The target is bis(5'-nucleosyl)-tetraphosphatase (asymmetrical) from Nitrososphaerota: MITEKSAGFILISDNFHTSHPSVLLLHYLSGHWDFPKGNIEIHETEMQAATRELKEETGIEIFTLLPGFRHVLNYKYTKKSTLISKQVTLFLASTNVNEVEISHEHIGYQWMEINAAVNQLTYSNAKTALTSAINFLKDLTPNTK

The starting binder is an antibody Fv: VH: QVQLVQSGAELKKPGSSVKVSCKASGYTSTLGNLNWVKQAPGQGLEWIGRILSRKGETHYNQDFKDKATLTVDKSTNTAYMELSSLRSEDTAVYYCARQGQAPFGDWGQGTLVTVSS VL: DIQMTQSPSTLSASVGDRVTITCKASENINKVLSWYQQKPGKAPKLLIYGANTLATGVPSRFSGSGSGTDFTLTISSLQPDDFATYYCGQQSITSYTFGQGTKVEVK

This is the structural model for those sequences.
């Protein structure tokens, strides 16, 4: 069994204090929708990896971390007859940057209203992660519902 | 919305070179992922290469690797394609195209390059 | 490289006709396919991306379908503005390729 560790961002628009934010979803060449994320390299922290992958996959360098949110998801899959144990750590951040420069590995991207984005995400664990972020935001800004 | 404005038509002699520009207007940050496309008279579309404006990294169609050189000038938000050792077969309209939410959503107006003795 | 083969090369049609253009990839490209319209003397214009998603401002009479290797562009009721040449294109991590084009002309 091989272990993979990845980190990424649930990245939202910076209007979350006053209205429902949009969240950035990437459309991958496989056809699925997910957050920007990638493998943690040797000697990187989770935050360093998430920051590097955000820049590499979207060109976004300017964001504000929302401290206190860290969601970990775990799953297993088979690749070329090898069982892989995957862990993904997701942080929550906001940005006022609208322009996205996706990598060649993506079909496209969309800023989607955060509640609608739950349905757009392809995998149930990503839906759970976003729902967790929605609940976290409610606790920060109880009047924005 | 990004508008891409290309330099004007060029009449060139065989053996010379030409540099076609592509400038983003109405947008002040980056050109994004910028592609160049050739269309010879009466012919279809042929991808030349791509430049990632953030790092200046390039990827070329193998058929154009010794013909085209792609660069970007971040200070003027302008991309360039230089074609070397021009021959009559290089006569074409050349387009730049920018990737946004769609793969090739924004196209320049095209630059006619004519190679004639 | 991934070869894209369009058919037909030329299609004669009248206003009101249903028009179907096909595009075949030499290998599986999932849904990473776009359709473009080009009128004489003009730059190509994006119609459809992701095989079946209409670009902003494109009339609903245009639709796309397919996955894997076989793709179709359909114009449900041809309008005078739709006489043009149509190209499919794929984007892979190594190279981008286009079909050779389909000219839709007045019958």
């Amino acid at each position: 069994m091989i272990t993979e560790k990845s980190a990424g961002f649930i990245l939202i628009s910076d209007n979350f204090h006053t209205s429902h934010p949009s969240v950035l979803l990437l459309h991958y060449l496989s056809g699925h929708w997910d957050f920007p994320k990638g493998n943690i390299e040797i000697h990187e922290t989770e935050m360093q990896a998430a920051t590097r992958e955000l820049k590499e996959e979207t060109g976004i360098e300017i964001f504000t971390l929302l401290p206190g949110f860290r969601h970990v998801l775990n799953y297993k899959y088979t690749k070329k007859s090898t069982l892989i144990s995957k862990q993904v750590t997701l942080f929550l951040a906001s940005t006022n940057v609208n322009e996205v420069e996706i990598s060649h590995e993506h079909i496209g991207y969309q800023w989607m209203e955060i509640n609608a984005a739950v349905n757009q995400l392809t995998y149930s664990n990503a839906k759970t992660a976003l729902t967790s972020a929605i609940n976290f935001l409610k606790d920060l800004t109880p009047n924005t519902k | 919305q990004v508008q891409l404005v290309q330099s004007g038509a060029e009449l060139k002699k065989p053996g010379s070179s030409v540099k076609v520009s592509c400038k983003a207007s109405g947008y002040t940050s980056t050109l994004g992922n910028l592609n160049w496309v050739k269309q010879a008279p009466g012919q279809g579309l042929e991808w030349i290469g791509r430049i990632l404006s953030r790092k200046g990294e390039t990827h070329y169609n193998q058929d154009f690797k010794d013909k085209a050189t792609l660069t970007v000038d971040k200070s003027t938000n302008t991309a360039y394609m230089e074609l070397s050792s021009l021959r009559s077969e290089d006569t074409a309209v050349y387009y730049c195209a920018r990737q946004g939410q769609a793969p090739f959503g924004d196209w320049g107006q095209g630059t006619l390059v004519t190679v004639s003795s | 490289d991934i070869q894209m083969t369009q058919s037909p090369s030329t299609l004669s049609a009248s206003v009101g006709d249903r028009v179907t253009i096909t595009c075949k990839a030499s290998e599986n490209i999932n849904k990473v396919l776009s359709w473009y319209q080009q009128k004489p003397g003009k730059a190509p214009k994006l119609l459809i991306y992701g095989a079946n998603t209409l670009a902003t401002g494109v009339p609903s009479r245009f639709s796309g379908s397919g996955s894997g290797t076989d793709f179709t562009l359909t114009i449900s009721s041809l309008q005078p503005d739709d006489f043009a040449t149509y190209y499919c294109g794929q984007q892979s991590i190594t190279s981008y390729t286009f079909g050779q084009g389909t000219k839709v002309e007045v019958k």

The site centers on the target's E99 to Y109, a loop running into a strand, flanked by residues around L29 and the helical stretch K55 to T58. Binder residues are marked HC (heavy chain) or LC (light chain) and numbered sequentially along each chain. All structures and effects here are computed by modelling the interface, and none is measured.

## HC Q99I

HC Q99, in CDR-H3, rests against the target's I102. What happens with isoleucine there? The change is expected to hurt. The variant has no reliable modelled pose, so it is only a guess that glutamine's polar tip or unbranched shape matters.

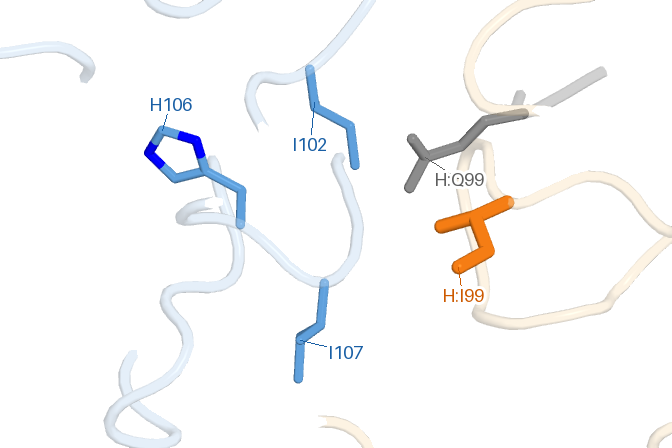
HC Q99I, with the old side chain in gray, the new one in orange, and target I102, H106 and I107 in blue. Dashes in these pictures mark polar contacts in a single prediction; only those that persist from model to model count as bonds in the text.

## HC R54V

HC R54, in CDR-H2, forms a salt bridge with target E101, hydrogen bonds to the backbone of K55 and E101, and lies against G59 and E101. How does valine fare in its place? The predicted effect is strongly negative. No dependable pose emerges, probably because a short, nonpolar side chain offers neither arginine's reach nor its polar bonds.

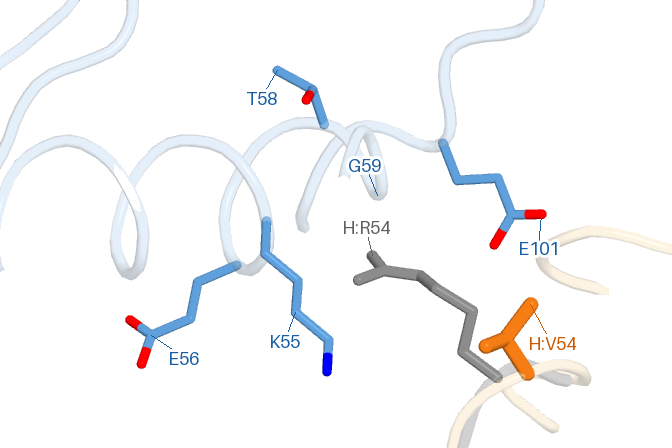
HC R54V laid onto the parent's pose, near target K55, G59 and E101.

## HC R54E

What about glutamate, a longer and polar replacement for the same arginine beside target K55, G59 and E101? HC R54E is computed to be highly unfavorable. The complex is again uncertain, but an acid would likely repel E101 and cannot donate hydrogen bonds to backbone carbonyls.

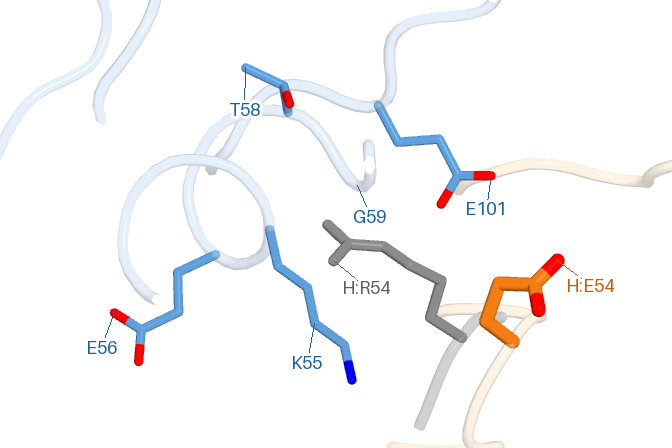
HC R54E superimposed on the parent's pose, with target K55, G59 and E101.

## LC I93E

In CDR-L3, LC I93 touches the target's L29. What does glutamate do here? Its predicted effect is negative. With no trustworthy pose to inspect, a plausible explanation is that a charged group makes a poor partner for leucine.

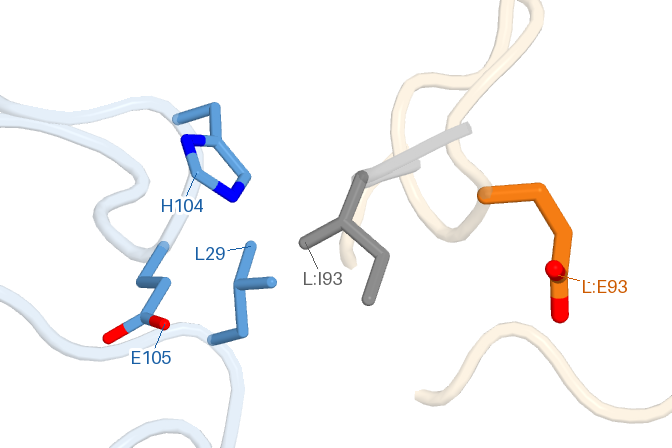
LC I93E placed on the parent's pose, beside target L29, H104 and E105.

## HC N33L

HC N33, in CDR-H1, hydrogen bonds to the backbone of target I102. What comes of trading it for leucine? This change is expected to help, and it enters the parent sequence.

The pose shifts, and HC L33 nestles against target I102 and H104. HC R50 gains packing and a hydrogen bond with H104, while HC T30 meets target E99. A nonpolar side chain seems to seat this loop better than the original hydrogen bond does.

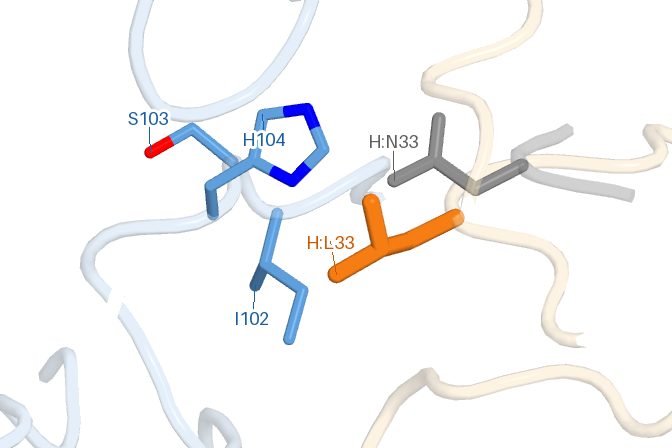
HC N33L with target I102, S103 and H104.

## HC H59Y and LC V32A

HC H59, in CDR-H2, contacts target H104, and LC V32, in CDR-L1, contacts target L29 and I107. What if the first grows to tyrosine while the second shrinks to alanine? Together they are expected to hurt badly. The variant finds no convincing pose. Crowding at H104 or lost hydrophobic contact could be responsible, and the two cannot be separated.

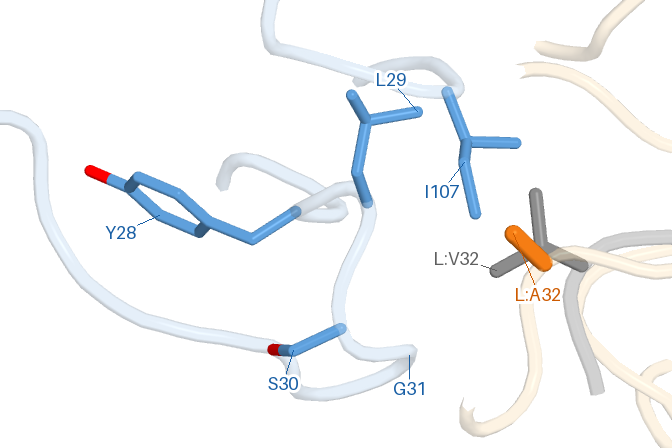
LC V32A with target L29, S30 and I107 among the surrounding residues.

## HC G100R and LC S92T

HC G100, in CDR-H3, only grazes target I102 and I107 to Y109, and LC S92, in CDR-L3, brushes target L29 and H104. How do arginine and threonine, respectively, compare? The pair is computed to be favorable, and both changes carry forward.

HC R100 hydrogen bonds to target Y109, whereas LC T92 remains as marginal as the serine. That suggests arginine's reach is useful, though this variant cannot divide the credit.

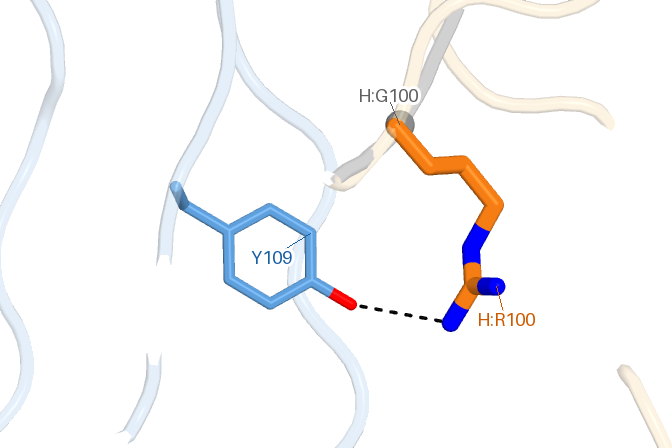
HC G100R next to target Y109.

## LC Q91G

LC Q91, in CDR-L3, leans on target L29 and hydrogen bonds to the backbone of H106. What follows from switching to glycine? The predicted effect is large and negative. No pose is well supported, presumably because removing the side chain sacrifices those contacts and may loosen the loop.

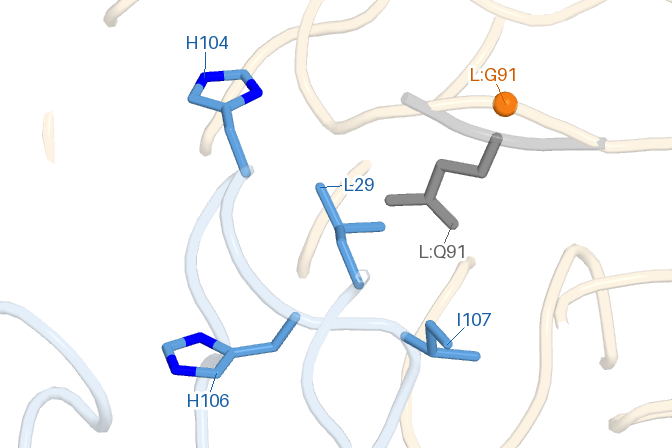
LC Q91G overlaid on the parent's pose, with target L29, H104, H106 and I107.

## HC G32L and HC R54K

HC G32, in CDR-H1, hardly reaches target E101. HC R54 pairs with that residue's charge, touches target G59, and now bonds to the backbone of E56 and E101. What if the glycine becomes leucine and the arginine lysine? The combination is computed to be very unfavorable.

There is no reliable pose to read. Lysine keeps the charge but may miss arginine's spread of hydrogen bonds, or leucine may not fit where glycine does.

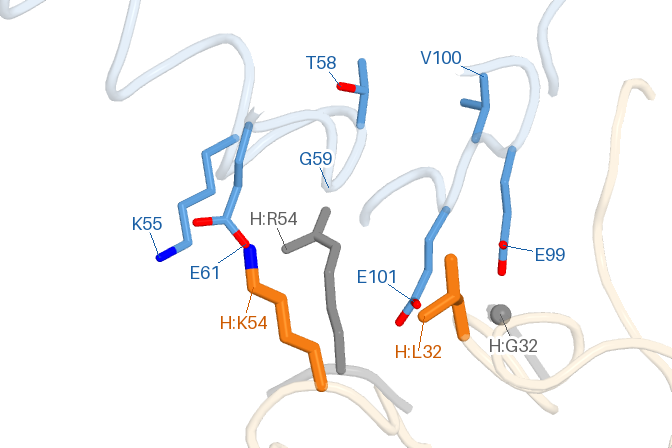
HC R54K and HC G32L laid onto the parent's pose, near target K55, G59, E99 and E101.

## HC R100L

HC R100 hydrogen bonds to target Y109. How does leucine do instead? It is expected to hurt considerably. HC L100 makes only glancing contact with target V100, I102 and I107 to Y109. Bulk alone appears insufficient, which supports a role for arginine's long side chain and polar end.

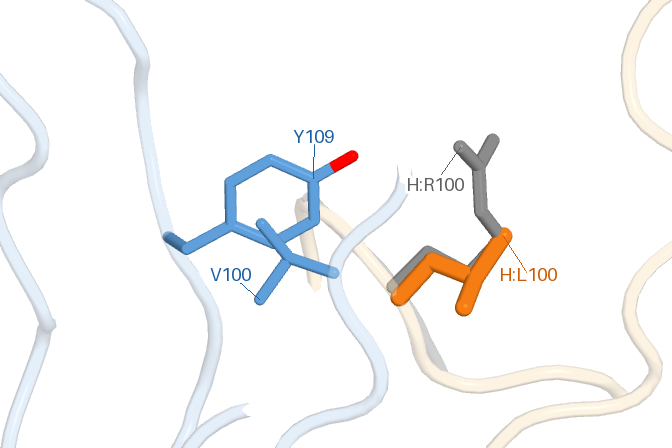
HC R100L with target V100 and Y109.

## LC I93H

LC I93 now sits against target L29 and E105. What does histidine bring? A strongly negative effect is predicted. The binding geometry is unresolved, but taken with the glutamate variant, this suggests a preference for an aliphatic side chain beside L29.

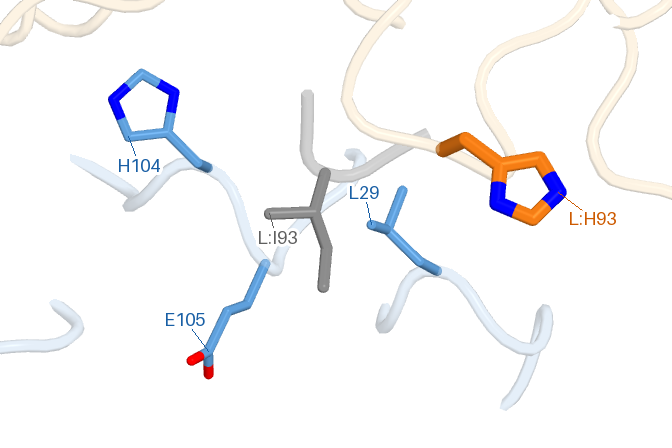
LC I93H superimposed on the parent's pose, beside target L29, H104 and E105.

## HC L33K

HC L33 lies along target I102, S103 and H104. What happens when it becomes lysine? The change is computed to be unfavorable.

HC K33 still touches I102 and S103 and adds hydrogen bonds to the backbone of S103 and H106. However, HC R50 loses its bond to target H104, and HC Q99 and LC Q91 lose theirs to the H106 backbone. Lysine seems to make its own bonds at its neighbors' expense.

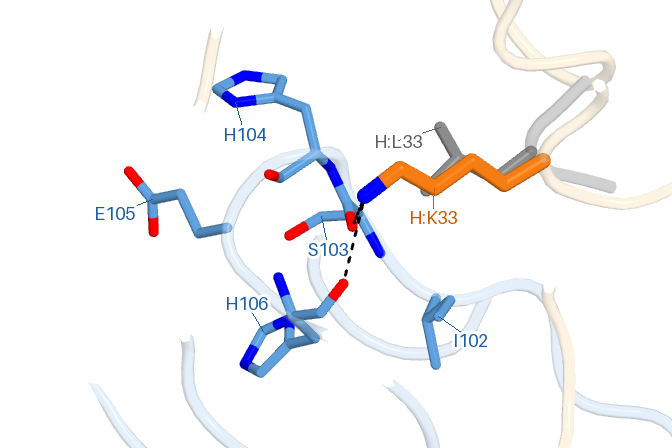
HC L33K along the target stretch from I102 to H106.

## LC T94D

LC T94, in CDR-L3, has no consistent contact with the target. Does aspartate make a difference? The predicted effect is positive, and the change joins the parent sequence.

LC D94 makes no lasting contact either, and hydrogen bonds disappear between HC T30 and target E99 and between HC Q99 and the target's H106 backbone. The contacts do not explain the gain.

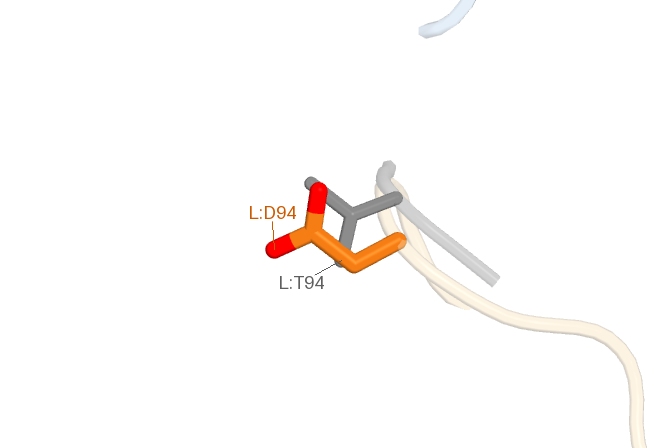
LC T94D, with no target residue close enough to be drawn.

## HC S29G and HC R50D

HC S29, in CDR-H1, has no regular target partner, while HC R50, in CDR-H2, both presses against and hydrogen bonds to target H104. What of glycine at the first and aspartate at the second? The pair is expected to hurt.

HC G29 still lacks a partner, and HC D50 bonds to H104 without the packing. HC H59 gains a hydrogen bond to H104 and LC Q91 meets target I107, but HC L33 loses target S103. Arginine's broad contact may be missed, though added flexibility from glycine could also contribute.

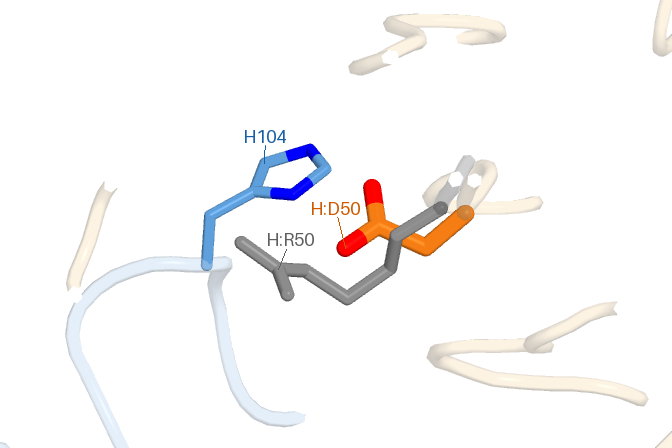
HC R50D beside target H104.

## The resulting design

The best design carries HC N33L, HC G100R, LC S92T and LC T94D: VH: QVQLVQSGAELKKPGSSVKVSCKASGYTSTLGLLNWVKQAPGQGLEWIGRILSRKGETHYNQDFKDKATLTVDKSTNTAYMELSSLRSEDTAVYYCARQRQAPFGDWGQGTLVTVSS VL: DIQMTQSPSTLSASVGDRVTITCKASENINKVLSWYQQKPGKAPKLLIYGANTLATGVPSRFSGSGSGTDFTLTISSLQPDDFATYYCGQQTIDSYTFGQGTKVEVK

It is computed to be far more favorable than the start, with moderate confidence in the modelled interface.

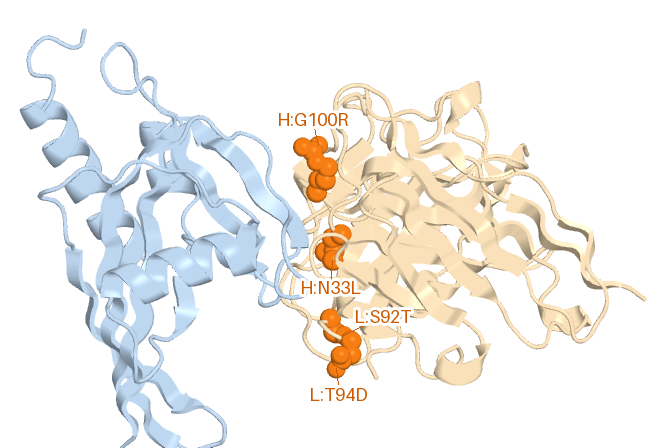
The whole final complex, with the target in pale blue, the binder in pale orange, and side chains that differ from the start as orange spheres.

The predictions favor nonpolar packing supported by long hydrogen bond donors. Leucine is preferred at HC 33, against target I102 to H104, and isoleucine at LC 93, against target L29. Arginine is favored at HC 54, for target E101 and the nearby helix backbone, and at HC 100, for target Y109. Glutamine is worth keeping at HC 99 and LC 91. HC R50 and HC H59 around target H104, and LC V32 against target I107, also look useful, though that evidence comes from paired changes.

The predictions argue against charged or polar replacements at HC 33 and LC 93, an acid at HC 54, removing the LC 91 side chain, and aliphatic substitutes for the polar residues at HC 54, HC 99 and HC 100.